An arginine, one of several along the same helix, marks the surface examined here. It belongs to a DUF503 domain-containing protein from Actinomycetota, and the sequence used may be a single domain of that protein. All structures and binding outcomes below were computed, and none came from an assay.

Target: MLAALVTVELHVPGASSLKERRGPVRSLVRRLRNDLDVSVAELGDQDLWQRATLGVAIAASSEVGARKVAQSVEKICAGDPRVEVIGFSVEIVQTES

Starting antibody Fv: VH: EVQLQQSGAELVKPGASVKLSCTASGFSIKDDFMHWVKQRPEQGLEWIGRIYPLTGFTKYDPKFQGKATITADTSSNSAYLQLSSLTSEDTAVYYCSRSDLQPPLNYWGQGTLVTVSA VL: DIQMTQSPSSLSASLGGKVTITCKASQDVYDLVAWYQHKPGKGPRLLIHYASYLFPGIPSRFSGSGSGRDYSFSISNLEPEDIATYYCLQYSRGVTFGGGTKLEIK

Computed backbone of the complex, before any changes:
């Protein structure tokens, strides 16, 4: 089984608190789950007012398929007027089980 | 230059099936969602379902489970809606719509009228 | 499944006036709400997405607001071209349209 682990770094312009960041980020997480049926978690940088990091897990039967779904993640995030994508990475993981 | 061209009007009998097509130009459907929407005469819009051609995954409104089947053919750049066991309640205009993964349902076809009459 | 209860079902208003349409979701839709204008013989036209963001090319007299389950859409300075049926749509879990609001200008 192949998985892609996607990290998306976001800038939330104009946020002055973690609460103001939370709305757009939660909404984006919901949309990614609804549109792409992927697993999404908000990662680490909870202390940065205008920064958020999303972790996305994609199960796929091939690396090409996993990377295409990752591109769709990037497209949804990049098209959201509430946020700016400032980092994007994909790591392919294979399980031996 | 983005266009969605839908197949022509259909006149069909109760109990039959019909398959409607929606052909895209100016973009590739494999990277987008393709939606189908129903509008009965003098009624509002009803979402039927969608397909993500990249993965082949479909999602349907529960009201259309068993009634509608959505498919796509990336080689012809087309999406399809098949409606089975037609009744008079299936008489409607059917729209296809594109979601390019940024705004929802942002391009629409011209609609296809399906008339079910005995 | 998420229900979108749109009200009112019809409106009549004067040129230059303002109207407001509401949609209530059966559960939180996370600001994943869009508003459409639909005129006979055409496909719907996207006006607002993400609850309050004007789609490019749409006049600023259209506006949207809300959060959670409660969303509103307004048209100010009504013009004759605004005669249409308006729909809300949620896209947080599947897709659900509101019942529509038919706007007439007297």
């Amino acid at each position: 089984m192949l998985a892609a682990l996607v990290t998306v770094e976001l800038h939330v312009p104009g946020a002055s608190s973690l609460k103001e960041r939370r709305g757009p980020v939660r909404s984006l997480v919901r949309r990614l789950r609804n549109d792409l049926d992927v697993s999404v978690a908000e990662l680490g940088d909870q202390d940065l007012w205008q920064r958020a990091t999303l972790g996305v897990a994609i199960a796929a039967s091939s690396e090409v398929g996993a990377r295409k779904v990752a591109q769709s993640v990037e497209k949804i995030c990049a098209g959201d007027p509430r946020v700016e994508v400032i980092g994007f990475s994909v790591e392919i993981v294979q399980t031996e089980s | 230059e983005v266009q969605l061209q839908q197949s022509g009007a259909e006149l069909v009998k109760p109990g039959a099936s019909v398959k409607l097509s929606c052909t895209a130009s100016g973009f590739s459907i494999k990277d987008d969602f393709m939606h189908w929407v129903k509008q009965r005469p003098e009624q509002g819009l009803e979402w039927i379902g969608r397909i993500y051609p990249l993965t082949g995954f479909t999602k349907y409104d529960p009201k259309f489970q068993g009634k509608a089947t959505i498919t796509a053919d990336t080689s012809s750049n087309s999406a399809y809606l098949q409606l089975s066991s037609l009744t008079s309640e299936d008489t409607a205009v059917y729209y296809c719509s594109r979601s390019d993964l940024q705004p929802p349902l942002n391009y629409w076809g011209q609609g296809t009228l399906v008339t079910v009459s005995a | 499944d998420i229900q979108m209860t749109q009200s009112p079902s019809s409106l009549s208003a004067s040129l230059g006036g303002k109207v407001t349409i509401t949609c209530k979701a059966s559960q939180d839709v996370y600001d994943l709400v869009a508003w459409y204008q639909h005129k006979p013989g055409k496909g719907p036209r996207l006006l607002i997405h993400y609850a309050s963001y004007l789609f490019p090319g749409i006049p600023s007299r259209f506006s949207g607001s809300g959060s959670g389950r409660d969303y509103s859409f307004s048209i100010s300075n009504l013009e004759p071209e605004d005669i249409a049926t308006y729909y809300c749509l949620q896209y947080s879990r599947g897709v659900t349209f509101g019942g529509g609001t038919k706007l007439e200008i007297k």

Antibody residues carry the prefix H: (heavy) or L: (light), and target residues carry none. Numbering is sequential along each chain. The starting design could not be placed reliably on the target.

## Round 1

Introduced together, H:Phe33→Arg and L:Leu32→Glu were predicted to impair binding. They put charges in place of hydrophobic side chains in CDR-H1 and CDR-L1, but no dependable pose existed to explain the result.

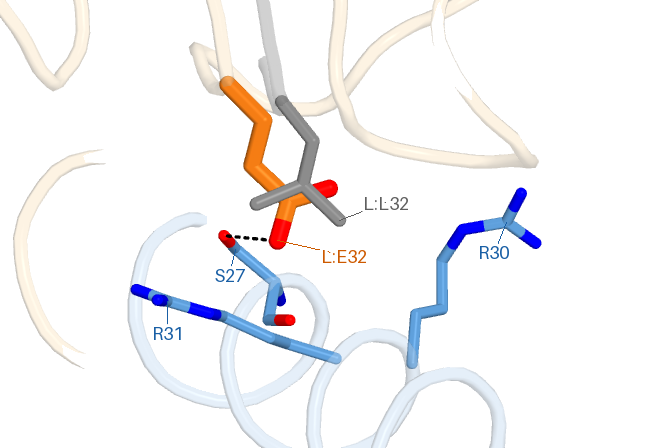
L:Leu32→Glu with Ser27, Arg30 and Arg31, showing the old side chain in gray, the new in orange and target residues in blue. Dashes in these pictures mark polar contacts in a single prediction; the discussion ignores those that don't recur across predictions.

## Round 2

The variant with H:Phe33→Met, H:Asp100→Ser and H:Pro104→Arg was expected to bind worse. It lost a CDR-H1 ring and made CDR-H3 more positive, and its placement remained uncertain.

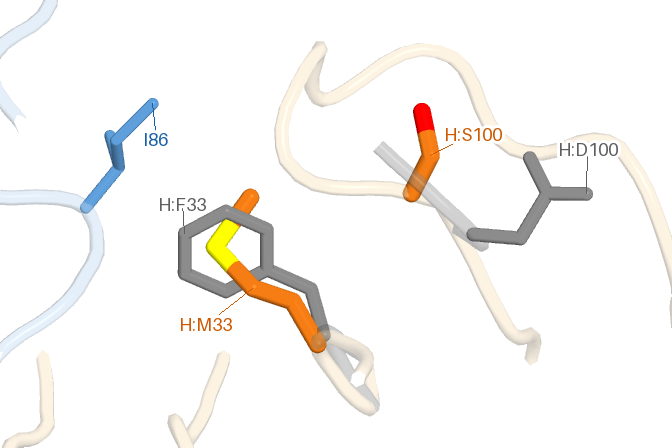
H:Phe33→Met and H:Asp100→Ser with Ile86, the old binder overlaid on the new pose.

## Round 3

A binder carrying L:Tyr30→Leu and L:Ser92→Phe underperformed the starting design in predicted binding. Both positions, in CDR-L1 and CDR-L3, lost a hydroxyl, but no contacts could be assigned.

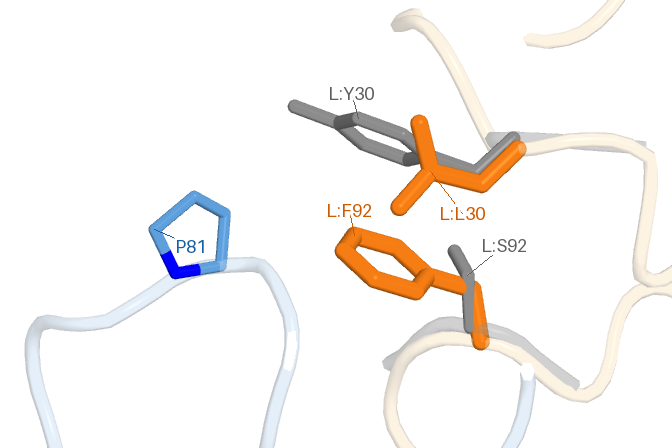
L:Tyr30→Leu and L:Ser92→Phe with Pro81, the old binder overlaid on the new pose.

## Round 4

Next to the starting design, the variant with H:Asp31→Ser and L:Tyr30→Trp was predicted to bind worse. Removing a CDR-H1 charge and enlarging the CDR-L1 ring left the pose unresolved.

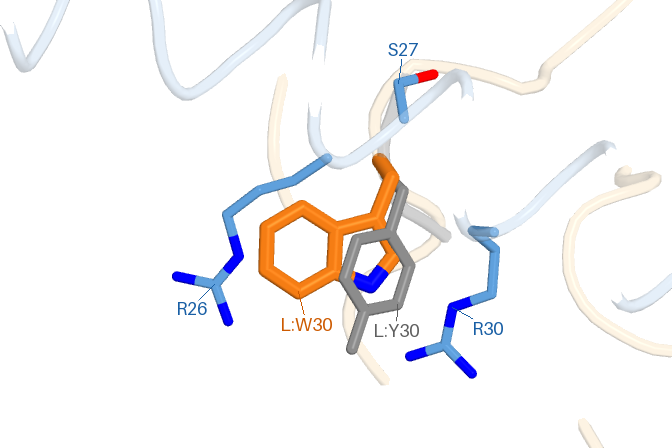
L:Tyr30→Trp with Arg26, Ser27 and Arg30.

## Round 5

H:Leu54→Arg and L:Leu32→Ile together weakened predicted binding. CDR-H2 gained a charge and CDR-L1 a differently branched side chain, again without a trustworthy interface.

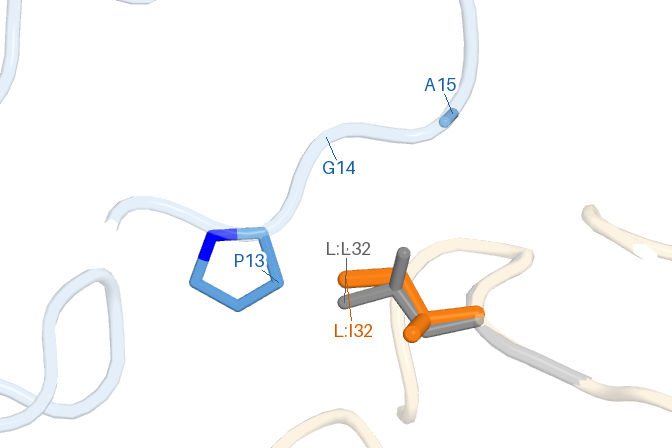
L:Leu32→Ile with Pro13, Gly14 and Ala15, the old binder overlaid on the new pose.

## Round 6

The L:Tyr53→Glu variant was computed to bind worse. This lone edit suggested that the CDR-L2 position preferred a ring to an acid, although no reliable contacts showed why.

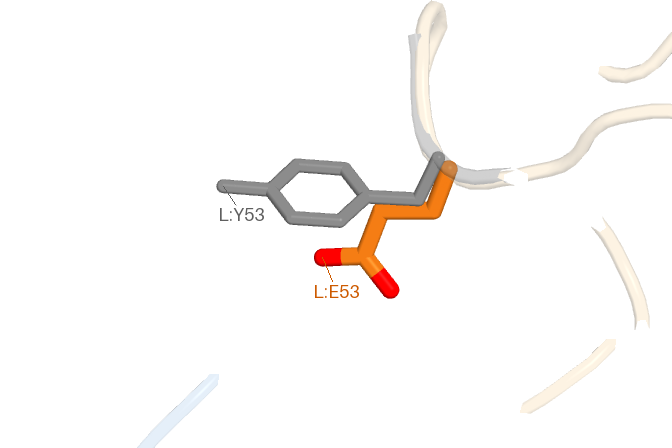
L:Tyr53→Glu, the old binder overlaid on the new pose, with no target residue near enough to draw.

## Round 7

A binder carrying H:Asp100→Arg, L:Tyr53→Glu and L:Arg93→Pro fell short of the starting design in predicted binding. The added CDR-H3 and CDR-L3 edits did not rescue the glutamate or settle the pose.

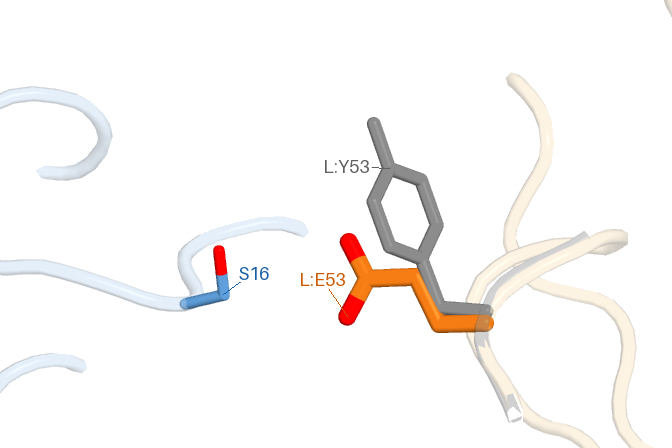
L:Tyr53→Glu with Ser16, the old binder overlaid on the new pose.

## Round 8

Next to the starting design, the H:Thr55→Ile variant was predicted to bind far better, and it was carried forward. A well-defined pose emerged, with this CDR-H2 residue just grazing Val69. A nonpolar side chain plausibly suited the valine better than a hydroxyl did, but so light a contact could not explain the size of the gain.

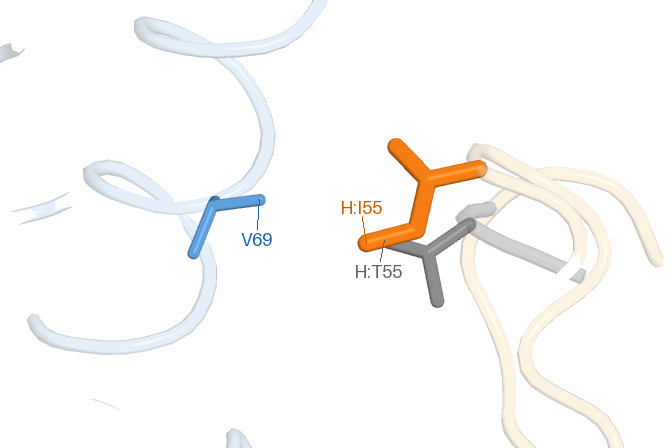
H:Thr55→Ile with Val69.

## Round 9

Introducing H:Pro104→Val and L:Ser92→Asn greatly impaired predicted binding. The proline had brushed Arg31, whereas valine made no lasting contact. The serine had hydrogen-bonded to Arg30, whereas asparagine only skimmed it and Ser27. L:Tyr30 and L:Leu32 also came off Arg30, and the H:Lys59 salt bridge to Asp37 broke. New contacts, including an H:Arg50 salt bridge to Asp35, apparently did not compensate.

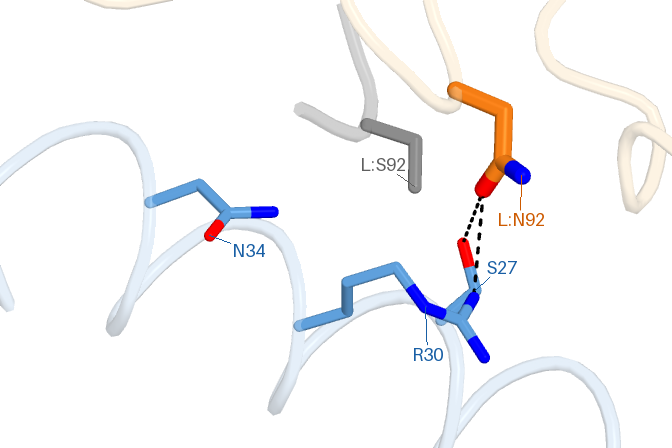
L:Ser92→Asn with Ser27, Arg30 and Asn34.

## Round 10

The L:Ser92→Asp variant was predicted to bind worse. Its hydrogen bond to Arg30 became a salt bridge, but L:Leu32 lost its packing on Arg30 and Arg31. H:Lys59 again released Asp37 as H:Arg50 paired with Asp35, and H:Lys30 approached the like-charged Lys68. The new charge pair seemed to cost more across the interface than it returned.

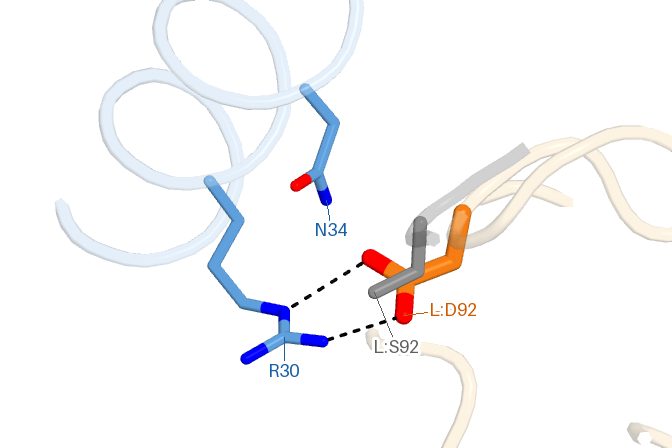
L:Ser92→Asp with Arg30 and Asn34.

## Round 11

A binder carrying H:Phe57→Leu and L:Gly94→Leu outperformed the best design so far in predicted binding, and both edits were kept. H:Leu57 packed against Asp37, where phenylalanine had made no stable contact. L:Leu94 preserved the glycine's backbone hydrogen bond to Asn34. The new packing may have helped, but neither edit was tested alone.

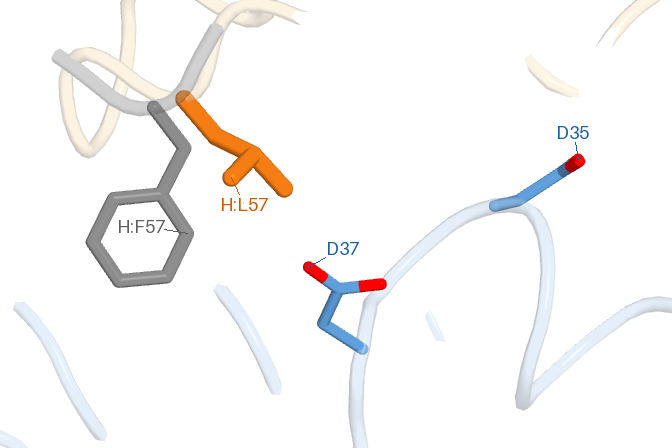
H:Phe57→Leu with Asp35 and Asp37.

## Round 12

Next to the best design so far, the variant with H:Gln102→Lys and L:Ser92→Ala was predicted to bind about equally and was not kept. Lysine retained the backbone hydrogen bond to Arg31 and the packing on Gly79, while alanine retained the backbone bond to Arg30. Main-chain bonds can survive a change of side chain, which probably explained the tolerance.

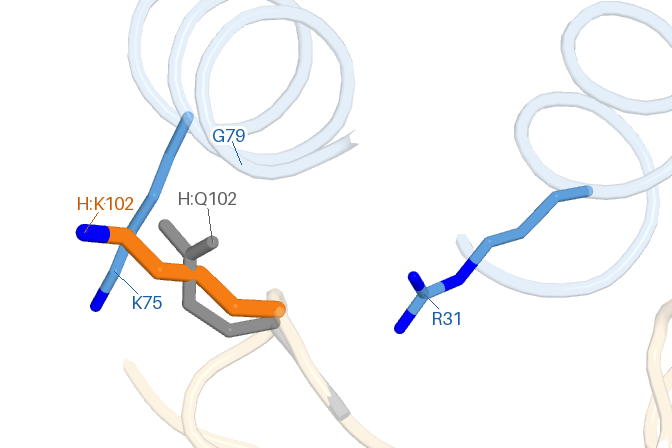
H:Gln102→Lys with Arg31, Lys75 and Gly79.

## Round 13

Introduced alone, H:Gln102→Lys had essentially no effect on predicted binding, and glutamine stayed. The Arg31 and Gly79 contacts persisted, and added packing against Lys75 brought no evident benefit.

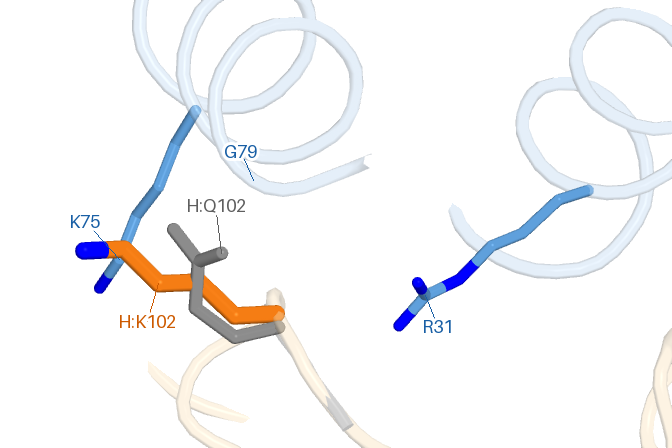
H:Gln102→Lys alone, with Arg31, Lys75 and Gly79.

## Round 14

The variant with H:Leu57→Val, L:Leu32→Ser and L:Tyr91→Leu was expected to bind far worse. The shorter valine hardly reached Asp37. Serine traded packing on Arg30 and Arg31 for a hydrogen bond to Ser27, and L:Leu91 lost both the tyrosine's packing on Arg31 and its backbone bond to Asn34. L:Tyr50 also stopped packing on Arg31. Arginine offers a flat guanidinium and an aliphatic stem to pack against, and uncovering these likely contributed to the loss.

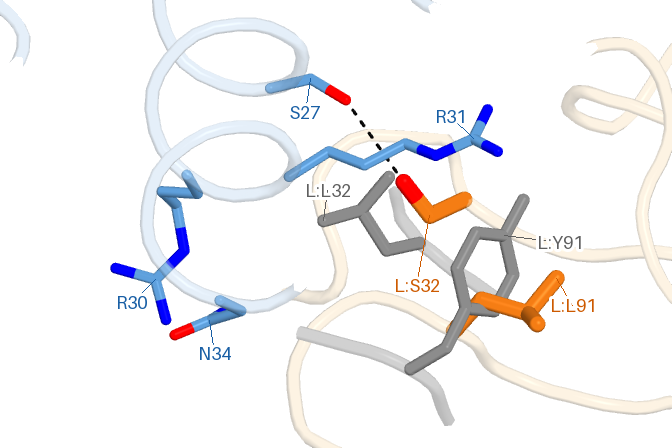
L:Leu32→Ser and L:Tyr91→Leu with Ser27, Arg30, Arg31 and Asn34.

## Round 15

A binder carrying L:Tyr50→Ile and L:Tyr91→Phe roughly matched the best design so far in predicted binding and was set aside. L:Tyr50 had hydrogen-bonded to Arg31 and lain against Arg31, Asp80, Pro81 and Arg82, whereas isoleucine reached only Pro81 and Arg82. L:Phe91 kept the Arg31 packing and the Asn34 backbone bond, suggesting that the ring mattered more than its hydroxyl.

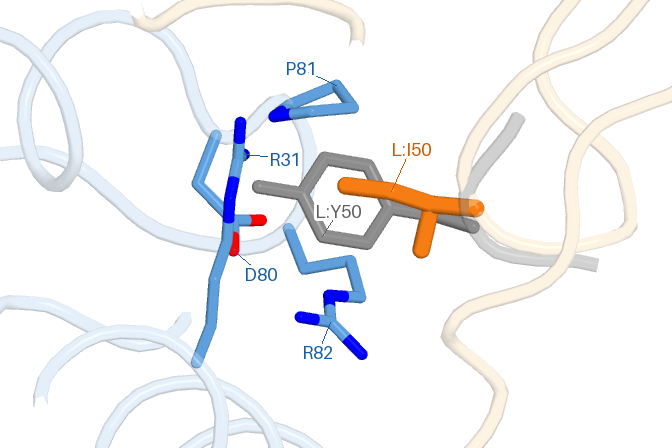
L:Tyr50→Ile with Arg31, Asp80, Pro81 and Arg82.

## Round 16

Next to the best design so far, the variant with L:Leu32→Phe and L:Tyr50→Leu was predicted to bind far worse. Phenylalanine packed on Ser27 and Arg31 but left Arg30, and L:Leu50 touched only Asp80 and Pro81. The backbone bonds from L:Tyr91 to Asn34 and from L:Ser92 to Arg30 disappeared. Because losing L:Tyr50 had been tolerated in the previous round, the bulkier L:Phe32 was a plausible cause, though it was not isolated.

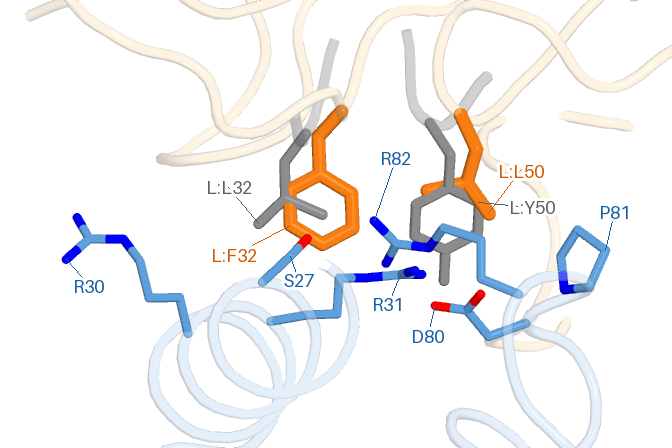
L:Leu32→Phe and L:Tyr50→Leu with Ser27, Arg30, Arg31, Asp80, Pro81 and Arg82.

## Round 17

Introduced together, H:Leu54→Ile, H:Leu101→His and H:Gln102→Thr improved predicted binding, and all were carried forward. In CDR-H3, histidine kept the leucine's packing on Ser72, Lys75 and Ile76, and added a hydrogen bond to Ser72 and a backbone bond to Arg31. Threonine retained the Arg31 and Gly79 contacts and bonded to the Lys75 backbone, while H:Asp100 lost its own bond to Lys75. H:Ile54 stayed on Lys68 but left Val69, against which H:Ile55 now packed. Adding polar bonds while preserving packing probably helped, although no single edit could be credited.

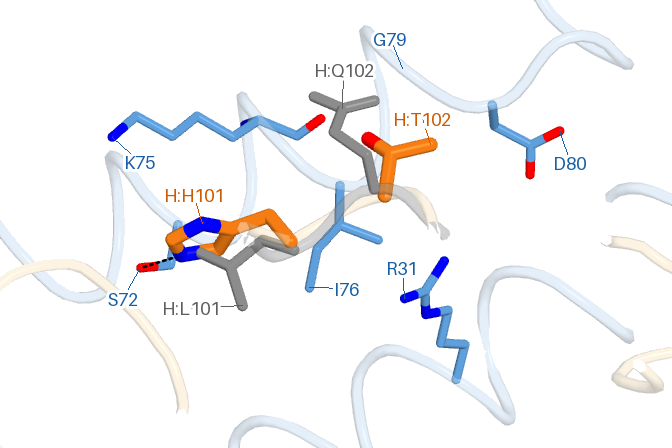
H:Leu101→His and H:Gln102→Thr with Arg31, Ser72, Lys75, Ile76, Gly79 and Asp80.

## Round 18

The H:Ile54→Phe variant was computed to bind about as well, and isoleucine was retained. The ring kept the Lys68 contact and extended to Val64, while L:Ser92 lost a hydrogen bond to Arg30. These changes may have offset each other.

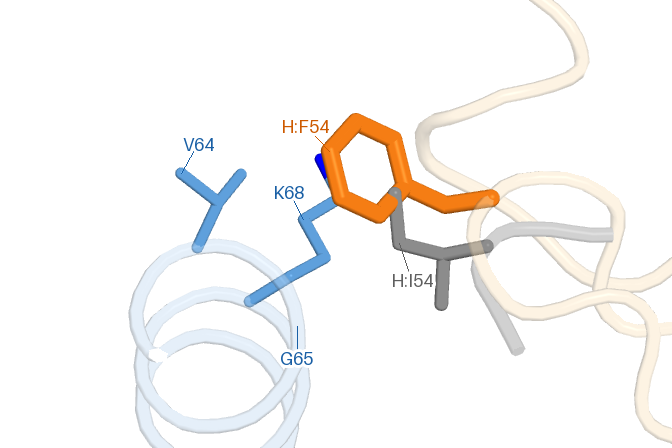
H:Ile54→Phe with Val64, Gly65 and Lys68.

## The final design

The round 17 design was the best overall, with a confidently modelled interface and far better predicted binding than the start. It carried H:Leu54→Ile, H:Thr55→Ile, H:Phe57→Leu, H:Leu101→His, H:Gln102→Thr and L:Gly94→Leu.

Final sequence: VH: EVQLQQSGAELVKPGASVKLSCTASGFSIKDDFMHWVKQRPEQGLEWIGRIYPIIGLTKYDPKFQGKATITADTSSNSAYLQLSSLTSEDTAVYYCSRSDHTPPLNYWGQGTLVTVSA VL: DIQMTQSPSSLSASLGGKVTITCKASQDVYDLVAWYQHKPGKGPRLLIHYASYLFPGIPSRFSGSGSGRDYSFSISNLEPEDIATYYCLQYSRLVTFGGGTKLEIK

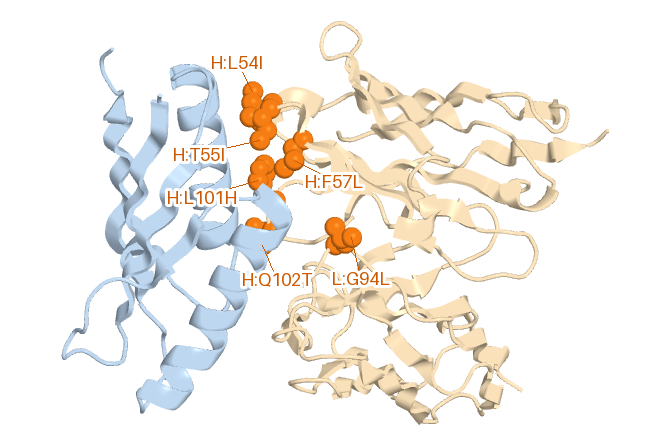
The final complex, with the target in pale blue, the binder in pale orange and the changed side chains as orange spheres.

## What the target favored

The predictions favored nonpolar and aromatic cover for Arg30 and Arg31, supplied by leucine at L:32, a ring at L:91 and L:Tyr30. A small residue suited L:92. L:Tyr50 and L:Tyr53 lay against Pro81 and Arg82, though the former appeared replaceable. Backbone bonds from L:91 and L:94 held Asn34.

On the heavy chain, the predictions favored isoleucine at H:55 beside Val69, a hydrophobic residue at H:54 against Lys68, and leucine at H:57 against Asp37. Histidine at H:101 and threonine at H:102 combined packing with hydrogen bonds from Ser72 to Gly79, and their backbones engaged Arg31. H:Phe33 and H:Tyr52 covered Leu36, while H:Asp31 and H:Lys59 formed salt bridges with Lys68 and Asp37.

The predictions disfavored enlarging L:92, shrinking or enlarging L:32, and removing the L:91 ring, although most of this evidence came from combined edits. Despite the positive charge of the site, no added acid improved predicted binding. Once a pose was established, every variant predicted to bind worse had lost the packing between L:32 and Arg30, making it the contact most worth protecting.